# Side-chain swaps in a minibinder against myosin regulatory light chain cdc4

A phenylalanine near the C-terminus of myosin regulatory light chain cdc4 marked the target site, a largely helical hydrophobic surface bordered by glutamates and loops. The starting binder had 71 residues in three helices.

Target sequence: MSTDDSPYKQAFSLFDRHGTGRIPKTSIGDLLRACGQNPTLAEITEIESTLPAEVDMEQFLQVLNRPNGFDMPGDPEEFVKGFQVFDKDATGMIGVGELRYVLTSLGEKLSNEEMDELLKGVPVKDGMVNYHDFVQMILAN

Starting binder: SSIERELRRKIRELAESGSPLDLMFALLLAIVYQAVENVLRENISEEERRRKERMLERVFQKFMREYERLR

Predicted complex (target, then binder):
């Protein structure tokens, strides 16, 4: 299969409005998303700090081929932050009743089947969820 | 799966914001993400898997609509 008409080259060309072979580094995030990547804002800021003001195709391909890419939530901190809102004493635990209360307090009601499916994967012991363990389970997928 | 990709993207965006509302919804979406992973691993028919995936997509959209109302 030829790579000369690759989707990445086509997307780059759309951002290269003047046909110079280069794009502003501030466009890198939008270009990555146009190429199907899901960078975080922190990742985009980091990448821009390493790039020249104008970015050519080779430099963009190096960004695309970075180790570990952008496809996985690779940072357990992303998942842990949500649980910590409910754990003001920093115990590492939340009550399953509190979680159920939050889920049932939203404006659009969940069906019993929807609730059951959501809670099926949440590891509960003695009415509590160790959310560090839960995050490790999520990341092991 | 496109729902998994969308969920990961939204979880990252909400967690980066750091506001309490955003973090609450990052948590809710992480639970949906795990449920999708569980459905993909279940020993069920392809028809039942698609049905559950559509159901979980509806839950995702319910959460996002509520998030937009609250922010």
């Amino acid at each position: 299969m030829s790579t000369d008409d690759s989707p990445y080259k086509q997307a780059f060309s759309l951002f290269d409005r003047h046909g110079t072979g280069r794009i502003p580094k501030t466009s890198i995030g939008d270009l990555l998303r146009a190429c199907g990547q899901n960078p975080t804002l922190a990742e985009i800021t980091e990448i821009e700090s390493t790039l020249p003001a104008e970015v050519d195709m080779e430099q963009f391909l190096q960004v695309l081929n970075r180790p570990n890419g952008f496809d996985m939530p690779g940072d357990p901190e992303e998942f842990v932050k949500g649980f910590q809102v409910f754990d003001k004493d920093a115990t590492g635990m939340i009550g399953v009743g509190e979680l159920r209360y939050v889920l049932t307090s939203l404006g659009e009601k969940l069906s019993n089947e929807e609730m059951d499916e959501l809670l099926k994967g949440v590891p509960v012991k003695d009415g509590m969820v160790n959310y560090h363990d839960f995050v490790q389970m999520i990341l092991a997928n | 799966s496109s729902i998994e990709r969308e969920l990961r993207r939204k979880i990252r965006e909400l967690a980066e914001s750091g506001s309490p509302l955003d973090l609450m919804f990052a948590l809710l979406l992480a639970i949906v993400y795990q449920a999708v992973e569980n459905v993909l691993r279940e020993n069920i028919s392809e028809e039942e898997r698609r049905r559950k995936e559509r159901m979980l997509e509806r839950v995702f959209q319910k959460f996002m609509r509520e998030y937009e109302r609250l922010r």

Every structure and binding effect described here was computed rather than measured. In each round, a script applied swaps to the best design so far, called the incumbent.

## Helix 3 and the target's 106–110 loop

Round 1 combined K62->Q and F63->L in binder helix 3. K62 had touched target E108, hydrogen-bonded to the K109 backbone and formed a salt bridge with E114, while F63 had rested on target L103, L106 and L110. The pair was predicted to be strongly deleterious and was dropped. No reliable pose emerged, possibly because a charge pair and aromatic packing were lost together.

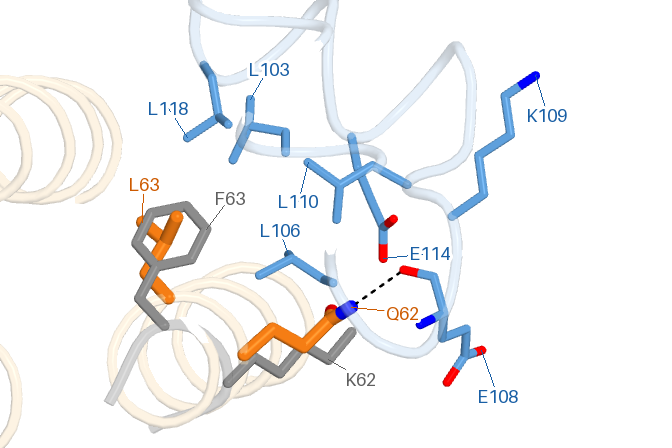
K62->Q and F63->L near target L103, L106, L110 and E114, with old side chains gray, new ones orange and target residues blue. Throughout, dashed lines are the polar contacts of just the one model drawn; the discussion ignores those that don't recur across predictions.

Round 2 tested R9->L in helix 1 and E66->D in helix 3. R9 had contacted target N38, and E66 had met target L106 and the G107 backbone. The swaps were predicted to be neutral, so the starting design stayed. L9 grazed target N38 and P39, while D66 kept L106 but lost the backbone hydrogen bond. New packing of binder F25 on L106 may have compensated.

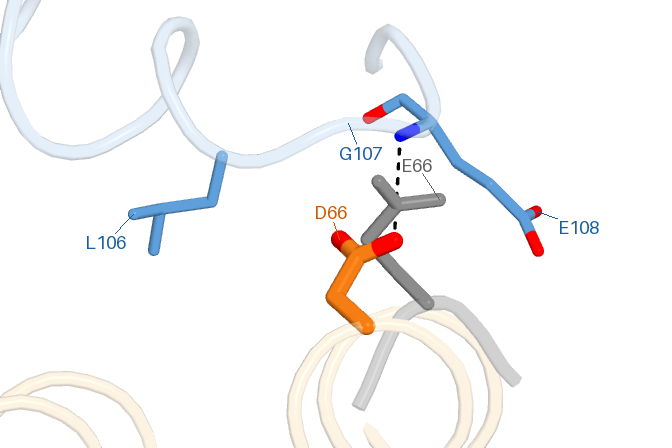
E66->D beside target L106, G107 and E108.

## Helices 1 and 2 near target F79 and the C-terminus

Round 3 paired A15->F in helix 1 with E37->K in helix 2. A15 had scarcely reached target E78, and E37 had lain against target N141. The variant was predicted to bind better and became the incumbent. F15 packed against target E78 and F79, and K37 hydrogen-bonded to the backbone of target I138 and A140. The ring probably buried more surface, while lysine suited the backbone carbonyls, but their contributions were not separated.

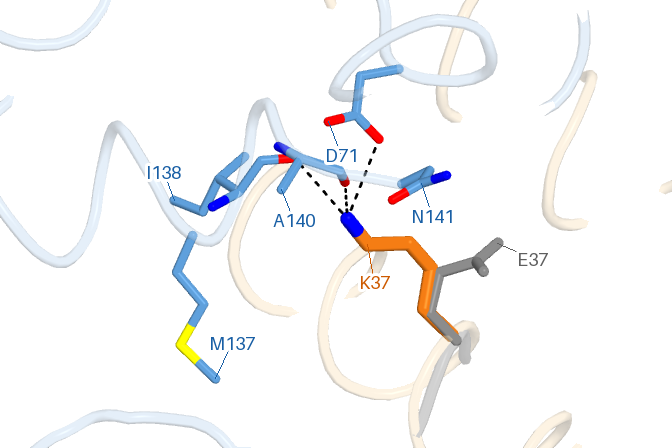
E37->K near target I138, A140 and N141, with the old binder laid onto the new pose.

Round 4 introduced A35->D and the reversal K37->E in helix 2. A35 had faced target L118, and K37 had held the backbone bonds just described. These swaps were predicted to impair binding severely and were discarded. The pose shifted: D35 stayed against L118 and bonded to the target G121 backbone, E37 returned to N141, and binder E42 lost its salt bridge to target K120. A carboxylate against leucine plausibly added to the cost of removing lysine.

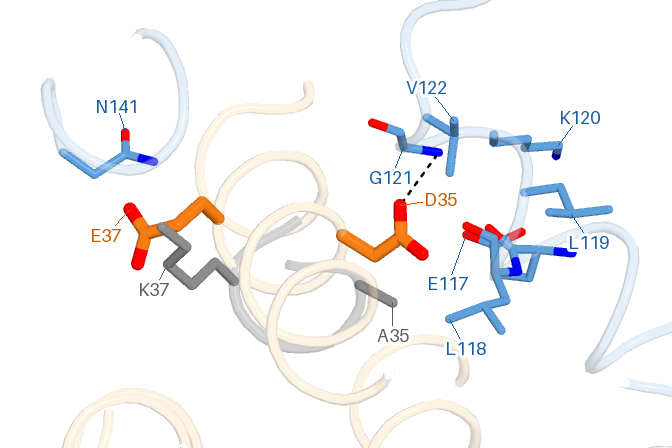
A35->D and K37->E with target L118, K120, G121 and N141.

## The hydrophobic surface and its polar borders

Round 5 made K52->N and V59->K in helix 3. K52 had formed a salt bridge with target E117, and V59 had sat among target L110, E114 and L118. The variant was predicted to bind far worse, leaving the incumbent in place. It could not be positioned confidently, perhaps because of a charge between leucines, the missing salt bridge, or both.

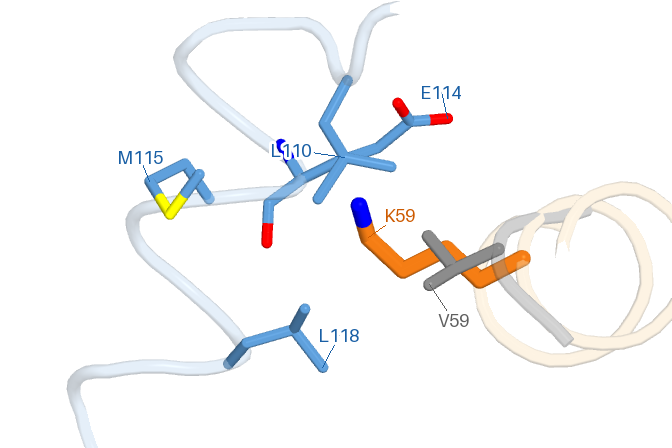
V59->K near target L110, E114 and L118, with the variant laid onto the earlier pose.

Round 6 brought A30->K in helix 2 and R51->N in helix 3. A30 had touched target I138, and R51 had paired with target E113. The combination was predicted to be highly deleterious and was rejected. With no dependable pose, lysine in nonpolar surroundings and the lost charge pair both remained possible causes.

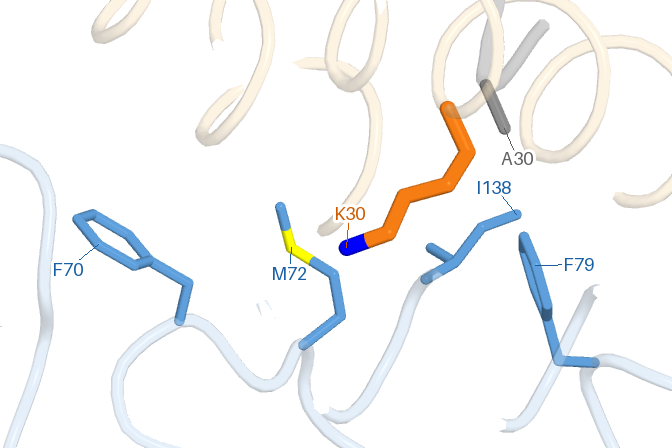
A30->K among target M72, F79 and I138.

Round 7 joined Y33->W in helix 2 to V59->K. Y33 had contacted target M72, and V59 had met target L110, E114 and L118. The swaps were predicted to impair binding greatly, and the incumbent stood. The complex was again uncertain. A similar result with a different partner swap cast suspicion on K59 without isolating it.

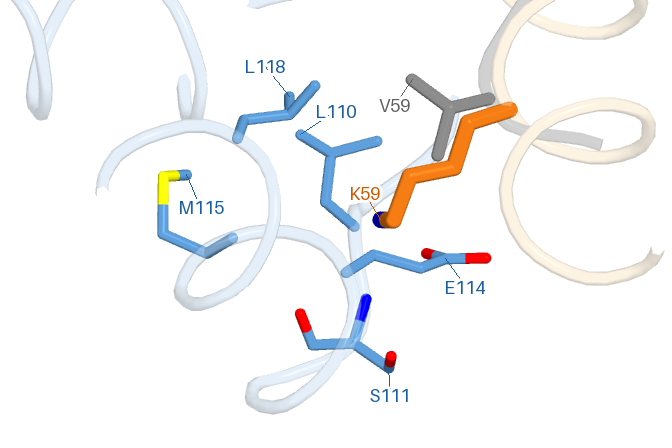
V59->K beside target L110, M115 and L118, with the variant superimposed on the earlier pose.

Round 8 applied V39->I and R41->E at the end of helix 2. V39 had packed against target E117, and R41 had hydrogen-bonded to the target N141 backbone. The variant was predicted to bind worse and was set aside. I39 only brushed E117, E41 had no stable partner, and binder K37 lost its backbone bonds. An acidic side chain may have been repelled by the target's C-terminus.

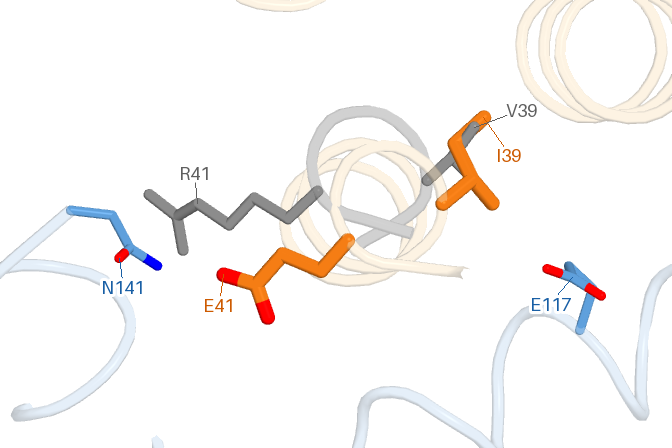
V39->I and R41->E with target E117 and N141.

## The aromatic patch around target F83 and F134

Round 9 combined L27->K in helix 2 with F63->N. L27 had rested on target F83 and F86, and F63 on target L103, L106 and L110. The pair was predicted to be severely deleterious and was not kept. No trustworthy pose was found, probably because polar groups now faced both hydrophobic patches.

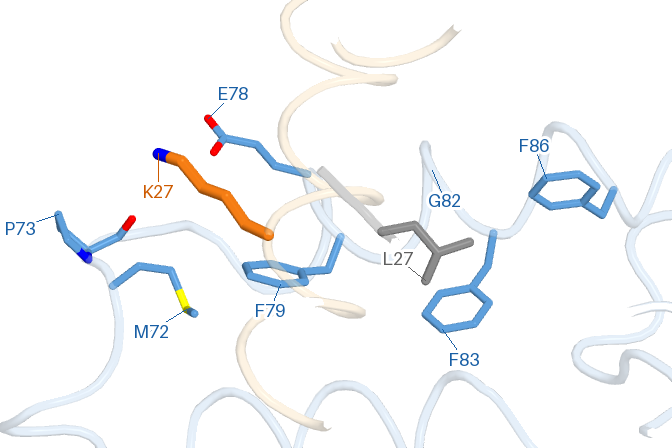
L27->K near target G82, F83 and F86, with the variant laid onto the earlier pose.

Round 10 tested L27->A and Q34->Y in helix 2. L27 had touched target F83 and F86, and Q34 had touched target M137 and F134, the phenylalanine near the C-terminus. The swaps were predicted to improve binding and were both carried forward. A27 lay against target G82 and F83, while Y34 extended its position's contacts to target G121 and I138. Binder L28 and I31 gained target F86 and F83, respectively. The smaller side chain may have let the helix settle as the ring covered more nonpolar surface.

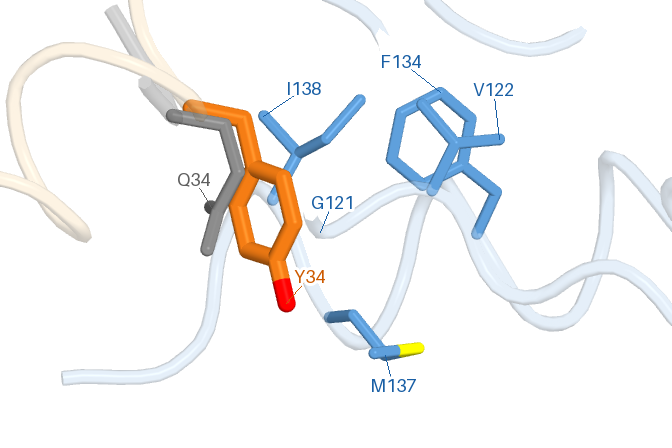
Q34->Y among target G121, F134, M137 and I138.

Round 11 paired I31->Y in helix 2 with R69->H in helix 3. I31 had nestled among target F83, L99, L118 and F134, whereas R69 had no lasting contact. The variant was predicted to bind worse, and the incumbent remained. Y31 exchanged L118 for target V122, binder Y34 lost target G121, and H69 stayed unengaged. Tyrosine was probably too bulky or polar for this pocket.

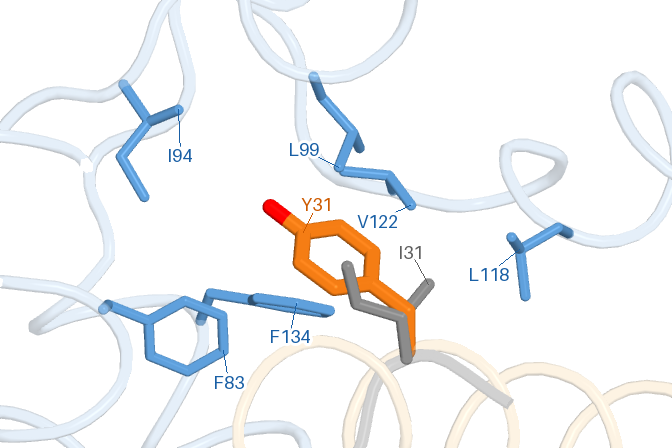
I31->Y with target F83, L99, L118, V122 and F134.

Round 12 made R8->L in helix 1 and A30->I. R8 had contacted target P73, and A30 now touched target F79. The pair was predicted to be neutral and was not adopted. L8 kept P73, and I30 added target F83 and I138. Losses elsewhere, including binder I31 against target F134, may have offset those gains.

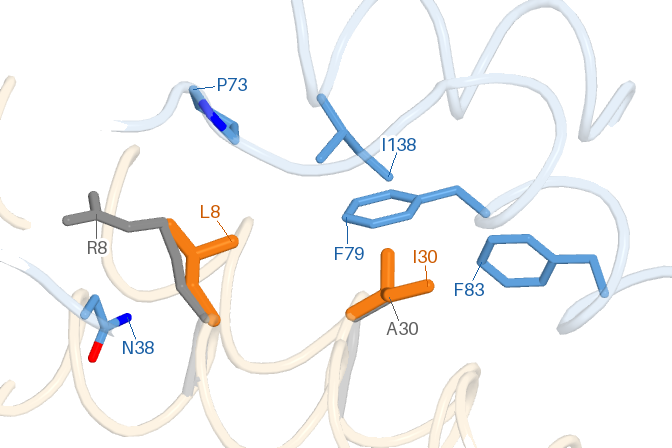
R8->L and A30->I near target P73, F79, F83 and I138, with the old binder laid onto the new pose.

## Helices 2 and 3 across the centre and rim

Round 13 introduced R41->Y and V59->F. R41 had bonded to the target N141 backbone, and V59 had contacted target L110, E114 and L118. The swaps were predicted to impair binding sharply and were dropped. Y41 found no steady partner. F59 retained both leucines, but binder K62 lost its bond to target K109 and binder F63 lost L110, suggesting that the ring crowded its neighbours.

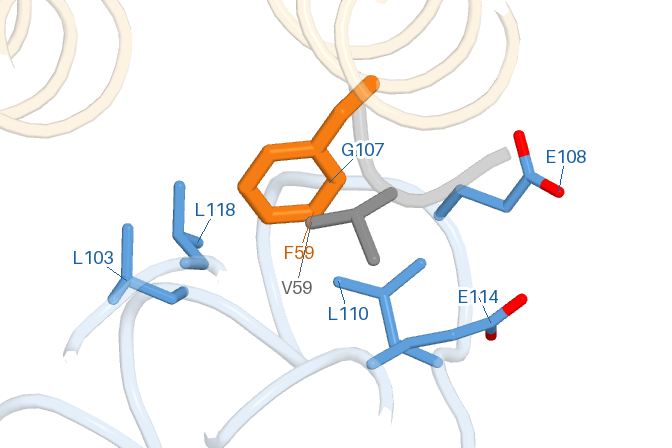
V59->F beside target L110, E114 and L118.

Round 14 applied M24->H and I31->K in helix 2. M24 had lain on target V85 and F86, and I31 had occupied the target pocket between F83, L99, L118 and F134. The variant was predicted to bind much worse and was discarded. Its placement was unreliable, and charge in that hydrophobic pocket was the likeliest cause, although H24 could have contributed.

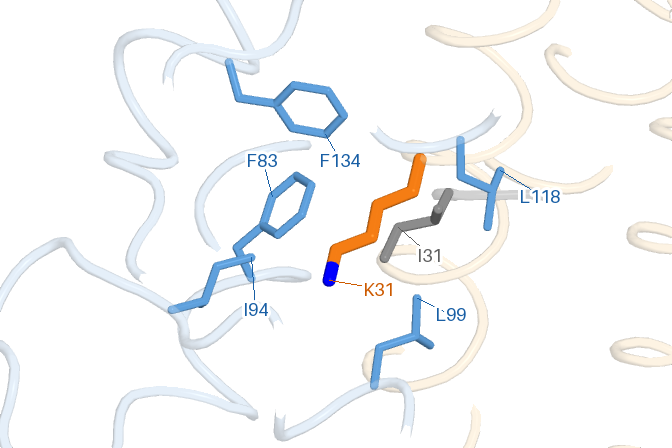
I31->K among target F83, L99, L118 and F134.

Round 15 combined R41->S with R58->K in helix 3. R41 had bonded to target N141, and R58 had formed a salt bridge with target E114. The swaps were predicted to be neutral, so the incumbent was retained. S41 made no persistent contact and K58 hardly reached E114, suggesting that both original interactions were dispensable.

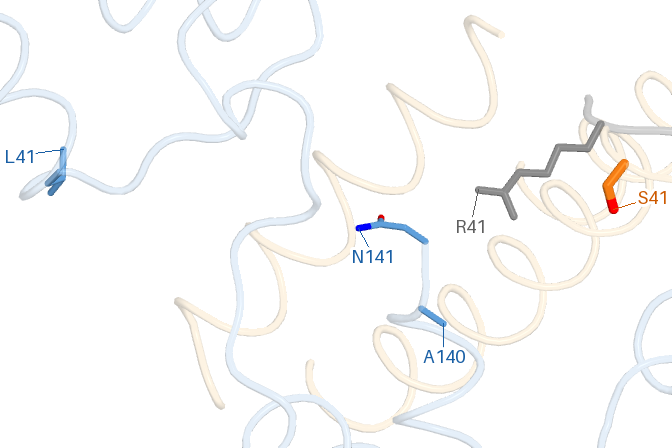
R41->S near target A140 and N141.

Round 16 tested M24->A and A30->G. M24 had packed against target V85 and F86, and A30 against target F79. The pair was predicted to be beneficial and gave the new incumbent. A24 kept both partners, while G30 only skimmed target F79 and I138. Less bulk may have eased the fit, but the contacts did not explain the gain.

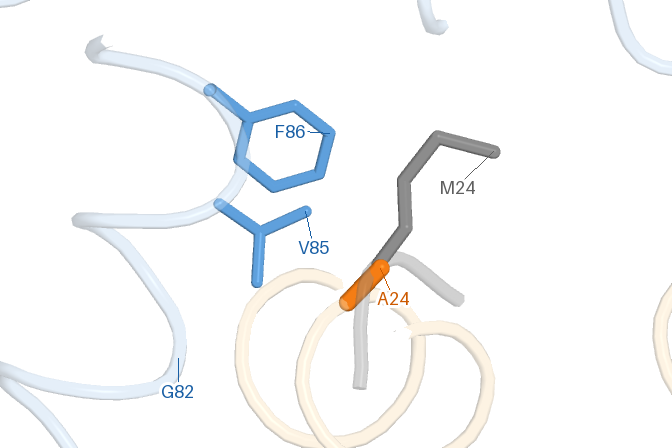
M24->A beside target G82, V85 and F86.

## The whole interface

The best design came from round 16 and carried A15->F, M24->A, L27->A, A30->G, Q34->Y and E37->K. It had a confidently modelled interface and was predicted to bind far better than the start.

Final binder: SSIERELRRKIRELFESGSPLDLAFAALLGIVYYAVKNVLRENISEEERRRKERMLERVFQKFMREYERLR

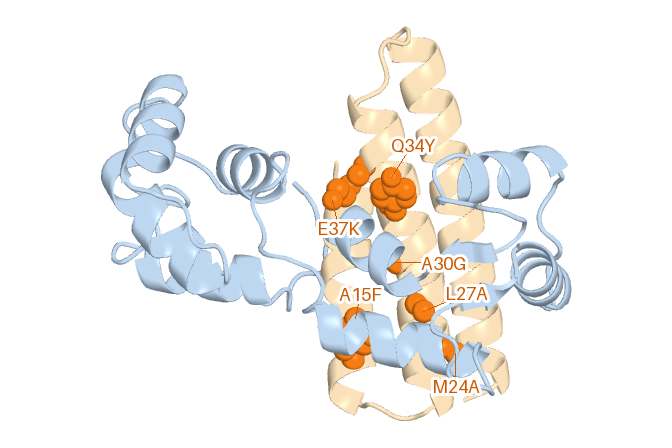
The final complex, with the target pale blue, the binder pale orange and side chains that differ from the start as orange spheres.

Because swaps came in pairs, the preferences of individual positions remained inferences. The predictions favored a nonpolar centre, with binder I31 in the pocket of target F83, L99, L118 and F134, and a compact V59 and aromatic F63 on the target's leucines. They also favored aromatic rings at binder 15 and 34, facing target F79 and F134, and small residues at binder 24, 27 and 30, although isoleucine was tolerated at 30.

At the rim, the predictions favored lysine at binder 37 for the target's C-terminal backbone, and keeping binder R51, K52 and K62 opposite target E113, E117 and E114. The arginines at binder 41 and 58 appeared replaceable. The models argued against charge at binder 27, 30, 31, 35 and 59, large rings at 31 and 59, smaller or polar residues at 63, and acidic residues at 37 and 41.